Student: The target is a gamma-glutamylcyclotransferase family protein from Limnochorda pilosa.

Target sequence: MGARGGARVLLFVYGTLRRGFKNHGRYLAGRTTFAGRAVLRGAVLVHLPEGYPAALGTGEAEDLVHGELYRLPDDAAHARSIVAGLDALEDYLGPGDPRNLYERAERAVEAGGGTRPVALVYLHARPQEALERGILVPGGDWTAFVRREASGAWS

Starting minibinder: MKFSPEQQRAYRAYLAALAGRHPGSLPSFERQFERYARYLDPEEALRQFRRAIRLRLRLFEREQ

A model of the two together, with the target as the first chain:
């Protein structure tokens, strides 16, 4: 917030909101600007039995999640509308609500040019439960995991 | 599935920590490993399963 004028809200996505996956079109396409690939450190990914991923905060620098950055529109009302839709998609009802499936957080991510912008990210609200229900995604790259799974069906 | 002595010690520590939080119920390694083996070849499944055990212990310690 502070003194940085002109800053855009960035969103880091790692799963079904990524380009080419089922939620990108409805929630991001035509409403946001792709701002490059990025890496979130201090987190891992699980693949849940429901068929979608969840990022889990771990606090360990060696843990990482691959994803994409999207810039929200400058217009505050449009940006708020997009975030409200994402909150609904992620079952985020507000900070610390025990019904939350995910928590909306702000995290620095590693982006192009050696930059570390802060982005919104949805982290699973109960990481122990997510680990018990799902499997760890090798390399923290869910789209690579899904592509490999589809290819494995042919092997 | 066979674990090294180091893995067995980590697993026993994890189960002891879980029992302290959720007495009366222990996780089934067979069920959890079957989930990994569904998506990953055996070597990768074991590698990620071992990593998940260590991570669960780390997250548990962080909650203390």
């Amino acid at each position: 917030m502070g003194a940085r004028g002109g800053a855009r809200v960035l969103l880091f996505v790692y799963g079904t909101l990524r380009r080419g996956f089922k939620n990108h079109g409805r929630y991001l396409a035509g409403r946001t600007t792709f701002a490059g690939r990025a890496v979130l450190r201090g987190a891992v990914l699980v693949h849940l039995p429901e068929g979608y991923p969840a990022a889990l905060g771990t606090g360990e620098a060696e843990d990482l999640v691959h994803g994409e950055l999207y810039r929200l529109p400058d217009d505050a009302a449009h940006a708020r509308s997009i975030v409200a839709g994402l909150d609904a998609l992620e079952d985020y009802l507000g900070p610390g609500d025990p019904r939350n499936l995910y928590e909306r957080a702000e995290r620095a991510v590693e982006a192009g040019g050696g930059t570390r912008p802060v982005a919104l990210v949805y982290l699973h609200a109960r990481p122990q439960e997510a680990l018990e229900r799902g499997i760890l995604v090798p390399g923290g790259d869910w789209t690579a995991f899904v592509r490999r799974e589809a290819s494995g069906a042919w092997s | 599935m066979k674990f090294s002595p180091e893995q067995q010690r980590a697993y026993r520590a994890y189960l002891a920590a879980l029992a302290g939080r959720h007495p009366g119920s222990l996780p089934s390694f067979e069920r959890q490993f079957e989930r990994y083996a569904r998506y990953l070849d055996p070597e990768e499944a074991l590698r990620q399963f071992r990593r998940a055990i260590r991570l669960r212990l780390r997250l548990f310690e962080r909650e203390q």

Tutor: Nothing here is measured; every structure and effect on binding is a model's prediction.

Student: What does Q32->N + R62->A do? Binder Q32, in helix 2, has no steady partner, and R62, in helix 3, grazes target T58.

Tutor: It is strongly disfavored by the calculation. No reliable pose emerges, so contacts cannot explain why.

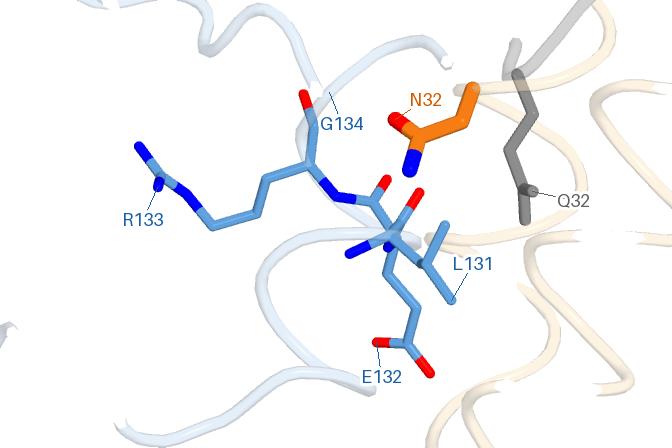
Q32->N overlaid on the earlier pose near target L131 to G134, with the old side chain gray, the new orange and target residues blue. These views use one predicted model apiece and draw its polar contacts as dashes; the text goes by what most predictions agree on, which may be fewer bonds.

Student: And F29->Y + R51->K + L59->F? Binder F29 lacks steady contacts, R51 pairs with target D63 and touches L136, and binder L59 brushes target P127, Q128 and L131.

Tutor: Predicted binding is greatly reduced. The binder cannot be placed confidently, and no single substitution can be blamed.

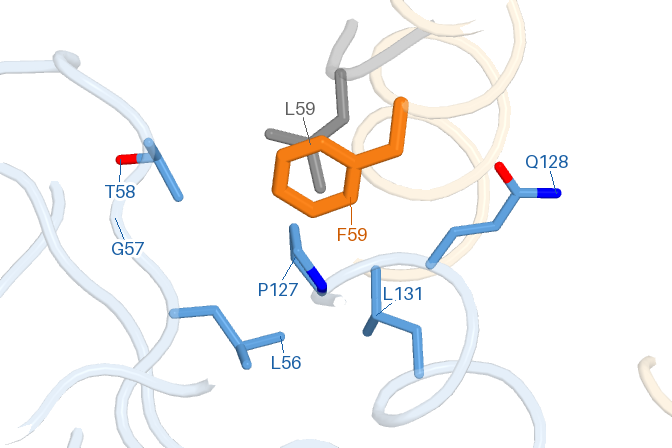
L59->F near target T58, P127, Q128 and L131.

Student: What about F29->Y + Y39->A + L59->F? Binder Y39, in helix 2, lies against target H47, I135, F145 and E149.

Tutor: The modelled interface deteriorates sharply. A39 loses those contacts, Y29 grazes target L131, and F59 presses against target T58, P127, Q128 and L131. The pose shifts and binder L40 and E44 leave target P138, perhaps to accommodate the ring at 59.

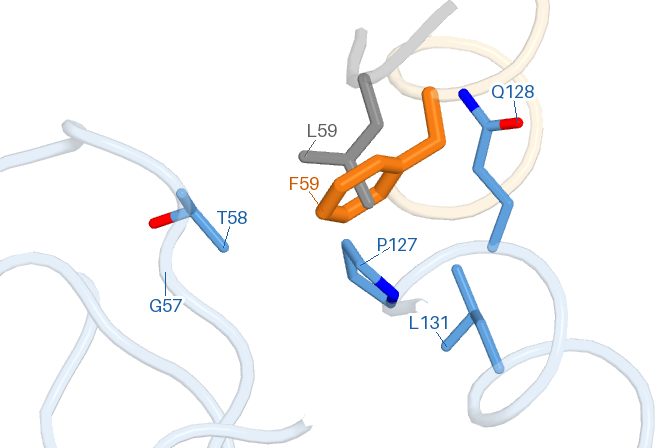
L59->F beside target G57, T58, P127, Q128 and L131.

Student: And F29->Y alone, at that unengaged helix 2 position?

Tutor: Predicted binding is essentially unchanged. Tyrosine finds no steady partner either, so its hydroxyl seems to add nothing. The starting design remains the current lead.

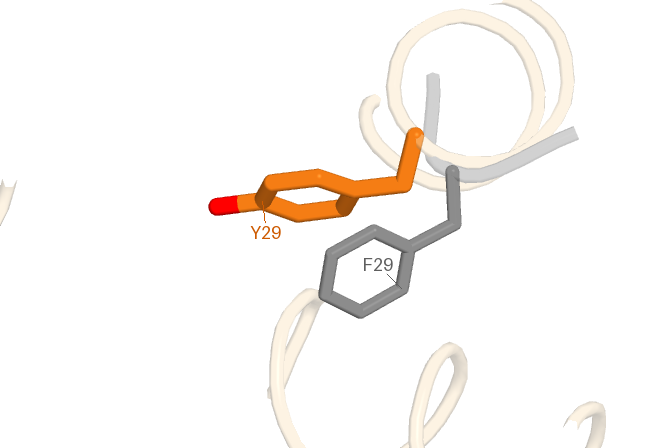
F29->Y, with no target residue close enough to draw.

Student: How does L18->M + Y39->F + L55->E fare? Binder L18, in helix 1, grazes target E132, while L55, in helix 3, rests on target T58 and L131.

Tutor: The calculation strongly disfavors it and finds no dependable pose. Burying a charge at 55 could be costly, but that substitution is not isolated.

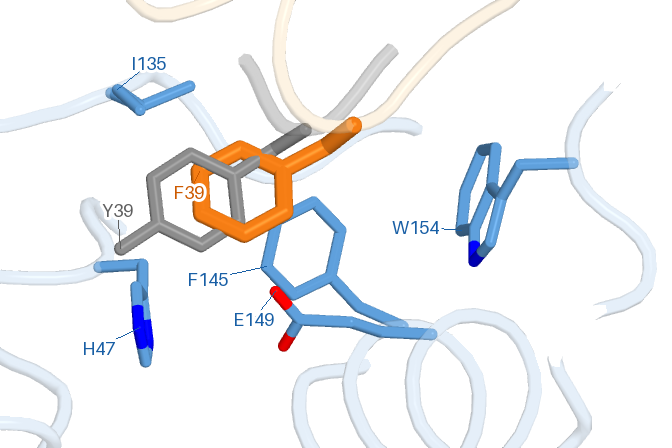
Y39->F among target H47, I135, F145, E149 and W154.

Student: What of R35->I + Q48->T + E63->I? Binder R35 hydrogen-bonds to the target backbone at E132 and R133, Q48 touches target P138, and E63 skims target Q128.

Tutor: Predicted binding stays about level, and nothing is kept. I35, T48 and I63 meet target I135, L136 and Q128, respectively. New packing may offset the lost hydrogen bonds.

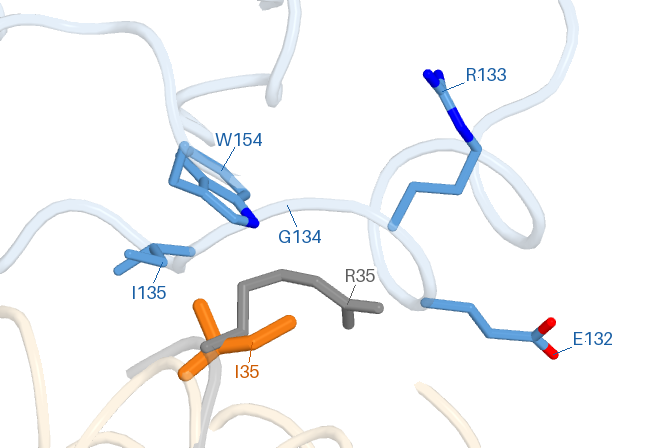
R35->I near target E132, R133, I135 and W154.

Student: And S25->L + E30->R + Y39->A? Of these helix 2 residues, only Y39 steadily touches the target, around I135 and F145.

Tutor: The modelled interface improves, making this the current lead. L25 and R30 have no steady partners, and A39 only brushes target I135 and W154, so contacts do not explain the gain. Leucine and alanine may stabilize the helix.

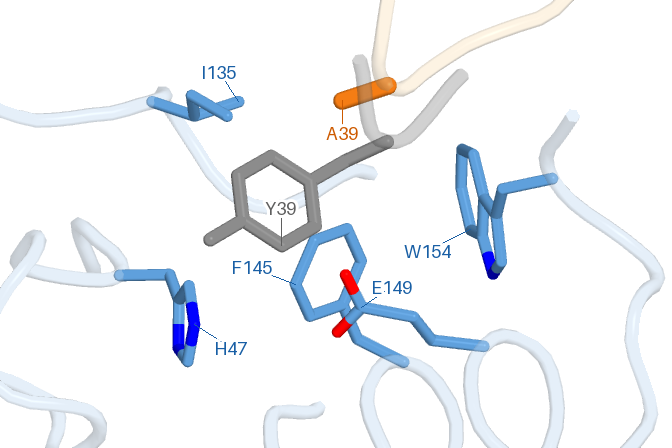
Y39->A among target H47, I135, F145, E149 and W154.

Student: What happens with R35->Y, replacing the arginine bonded to the backbone of target E132 and R133?

Tutor: Predicted binding is reduced. Y35 lies against target I135 without those bonds, and despite some new packing elsewhere, binder L40 and E44 lose target P138 and L55 loses target T58. The rigid ring may seat the binder less well.

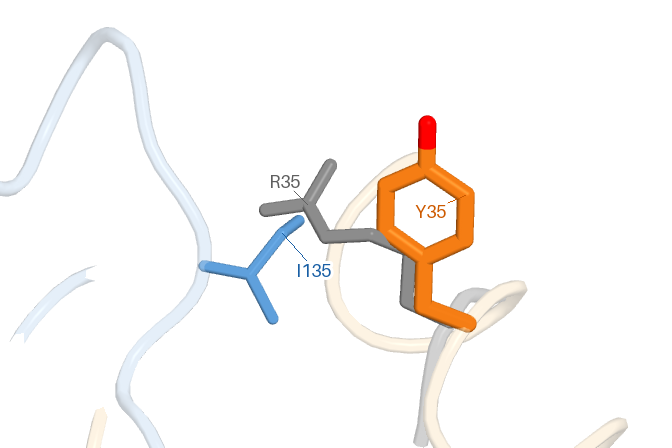
R35->Y beside target I135, with the old binder overlaid on the new pose.

Student: And Q32->N by itself? In the current lead, Q32 hydrogen-bonds to the backbone of target L131.

Tutor: It is favored by the calculation and carried forward. N32 touches target R133 and bonds to the backbone of G134, while binder A39 gains target F145. The shorter amide probably fits this loop better. Its earlier failure came with R62->A and a different background.

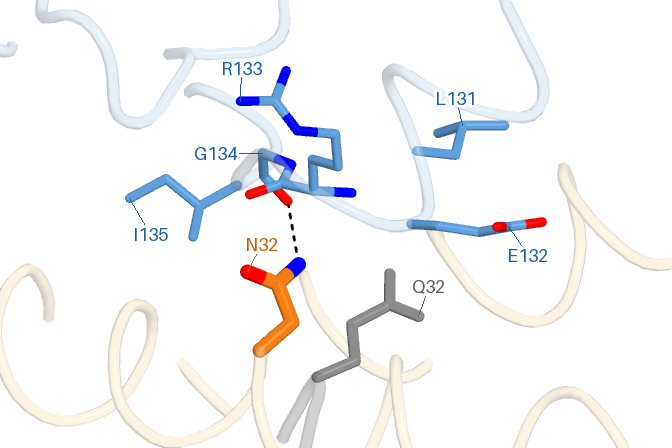
Q32->N along target L131 to I135.

Student: What about R56->V + L59->F in helix 3? R56 forms a salt bridge with target E132 and touches Q128 and L131; binder L59 rests on target P127 and Q128.

Tutor: The modelled interface deteriorates. V56 has no steady partner, F59 reaches target T58, P127 and L131, and the pose shifts. Both lost charge pairing and added bulk may contribute.

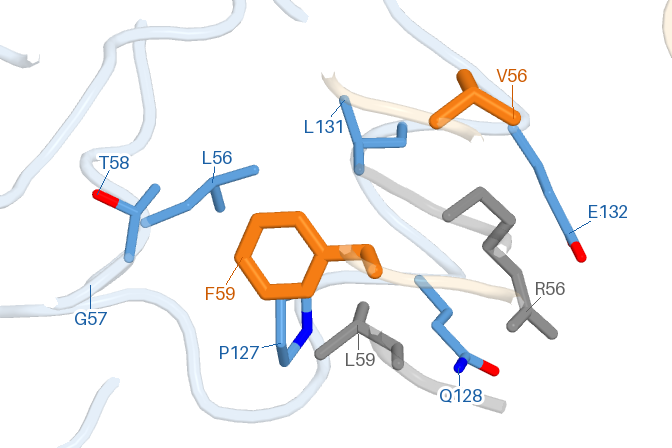
R56->V + L59->F near target T58, P127, Q128, L131 and E132.

Student: And S28->T + L59->F? Binder S28, in helix 2, just reaches target E132.

Tutor: Predicted binding falls steeply. T28 grazes target E132 and R133, and F59 again meets target T58, P127 and L131. Binder F29, N32 and R35 lose their packing against target E132, R133 and P49. Every design containing F59 fares poorly, suggesting excess bulk, though it never appears alone.

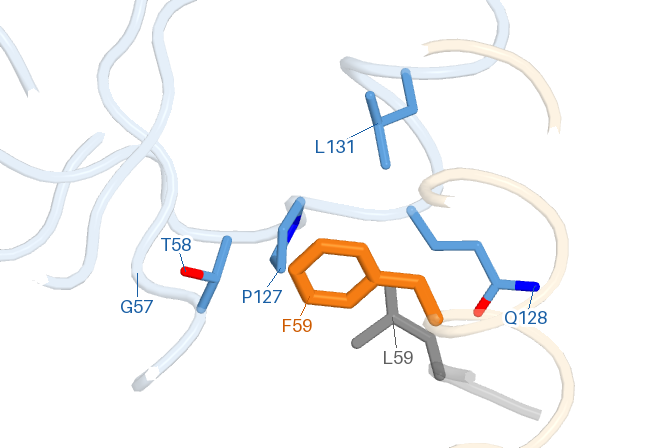
L59->F against target T58, P127, Q128 and L131.

Student: How about R51->K + F60->L in helix 3? R51 pairs with target D63 and lies on L136; binder F60 has no steady contact.

Tutor: Predicted binding is improved, and this becomes the current lead. K51 keeps both interactions and L60 stays unengaged, so the contacts reveal neither the reason nor which substitution helps.

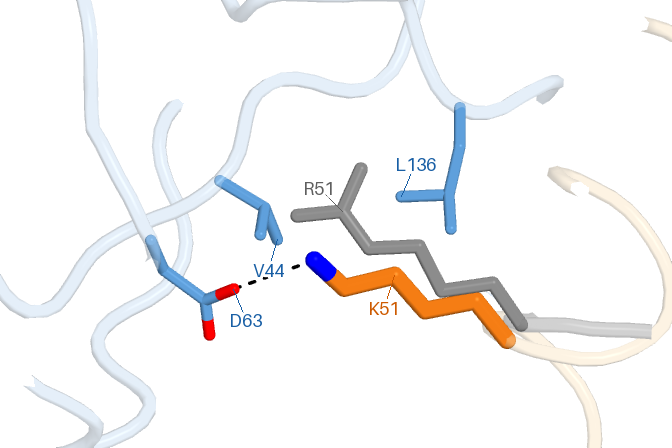
R51->K near target V44, D63 and L136.

Student: What does N32->Q + E44->D do? N32 engages target R133 and G134, and E44, in helix 3, touches target P138.

Tutor: The calculation disfavors it. Q32 merely brushes target L131 and E132, losing the bond to G134, and D44 scarcely reaches target P138. Side-chain length plausibly matters at both positions.

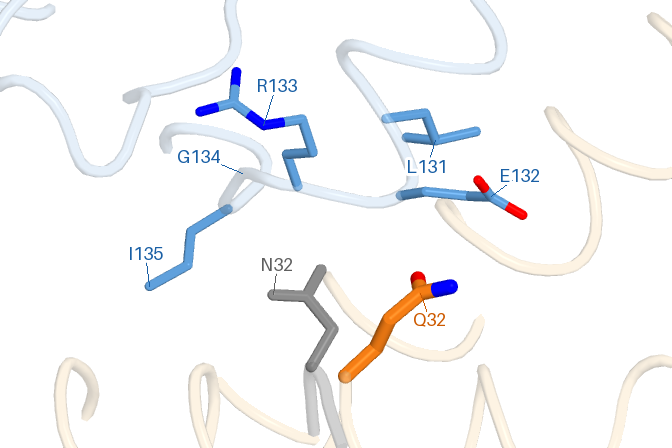
N32->Q along target L131 to I135.

Student: And A52->S + R56->V + E63->A? In helix 3, A52 sits on target L136, R56 engages target Q128 and E132, and E63 skims target Q128.

Tutor: The modelled interface deteriorates greatly. S52 and A63 keep their predecessors' contacts, but V56 touches only target L131. The missing salt bridge is a likely contributor.

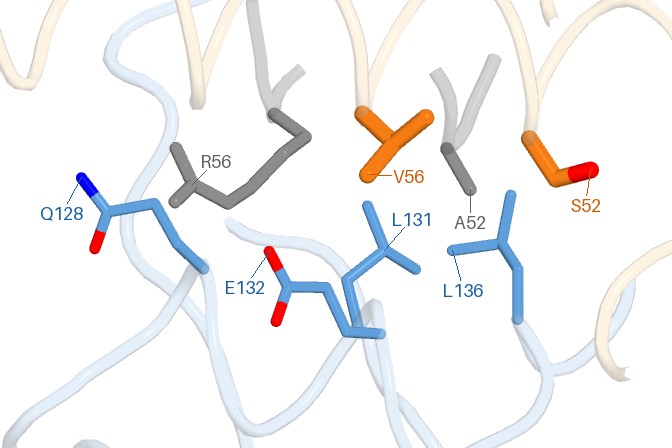
A52->S + R56->V near target Q128, L131, E132 and L136.

Student: What about A52->M, where alanine meets target L136?

Tutor: It is heavily disfavored by the calculation, with no trustworthy pose. There is probably too little room for methionine.

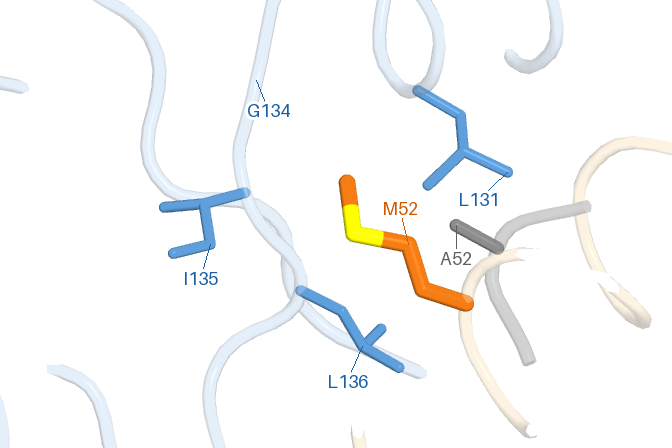
A52->M beside target L131, G134, I135 and L136.

Student: And L25->K + L55->V? L25 now touches target E132, and L55 nestles among target V44, T58, L131 and L136.

Tutor: Predicted binding is sharply reduced. K25 finds no steady partner despite the nearby acid, and V55 retains only target L131. Valine seems too short for this largely hydrophobic patch, although either substitution could be responsible.

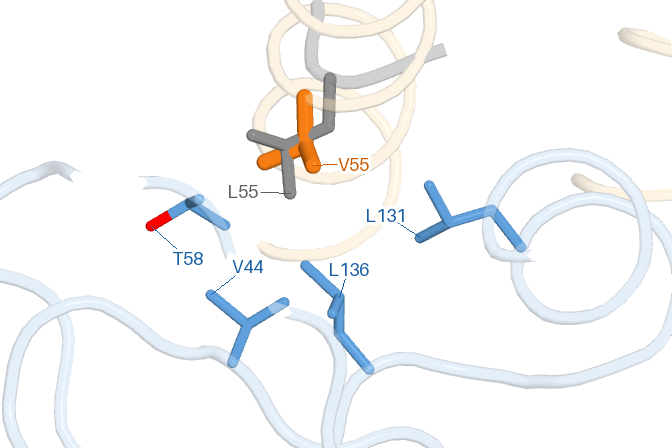
L55->V among target V44, T58, L131 and L136.

Student: What does R56->V do alone, given arginine's contacts with target Q128 and E132?

Tutor: The modelled interface deteriorates severely. V56 touches target L131, the salt bridge disappears, and helix 2 contacts rearrange. This substitution suffices for a large loss, probably because valine lacks arginine's reach and charge.

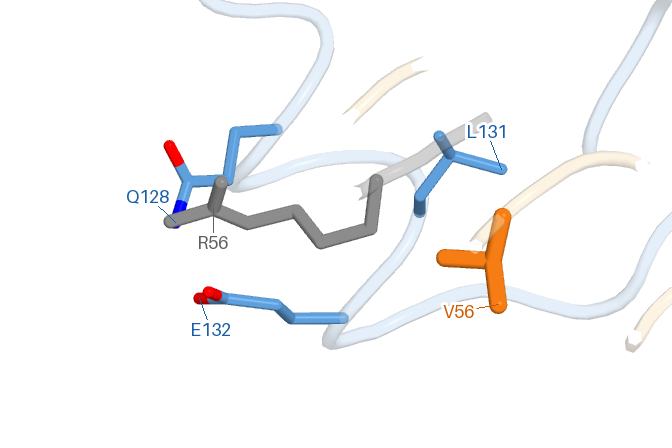
R56->V near target Q128, L131 and E132.

Student: Which design is best overall?

Tutor: The one carrying S25->L + E30->R + Q32->N + Y39->A + R51->K + F60->L. Its interface is confidently modelled, and predicted binding is greatly improved over the start.

Its sequence: MKFSPEQQRAYRAYLAALAGRHPGLLPSFRRNFERYARALDPEEALRQFRKAIRLRLRLLEREQ

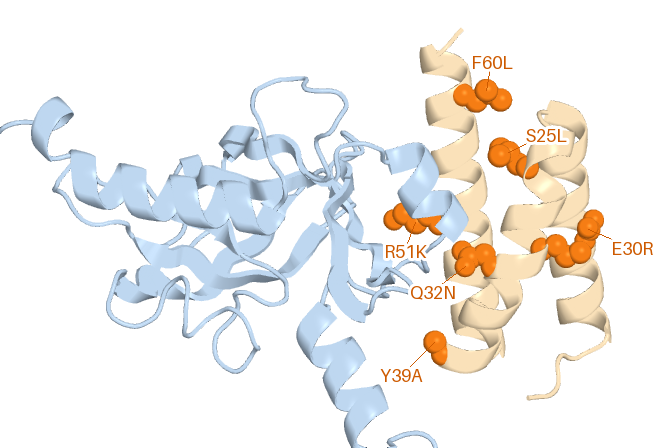
The final complex, with the target pale blue, the binder pale orange and substituted side chains as orange spheres.

Student: What does this target want from a binder?

Tutor: The predictions favor helix 2 side chains that hydrogen-bond to the target backbone: binder N32 to G134, R35 to R133 and Y36 to L136. Nonpolar packing comes from a small residue at binder 52 against target L136, leucine at 55 among target V44, T58, L131 and L136, and binder A39 and L40 against target F145. Long, positive side chains at binder 51, 56 and 58 pair with target D63, E132 and E60, respectively.

They argue against valine at binder 56, methionine at 52 and tyrosine at 35. Phenylalanine at 59 and a shorter or charged residue at 55 also look unfavorable, though that evidence comes only from combined substitutions.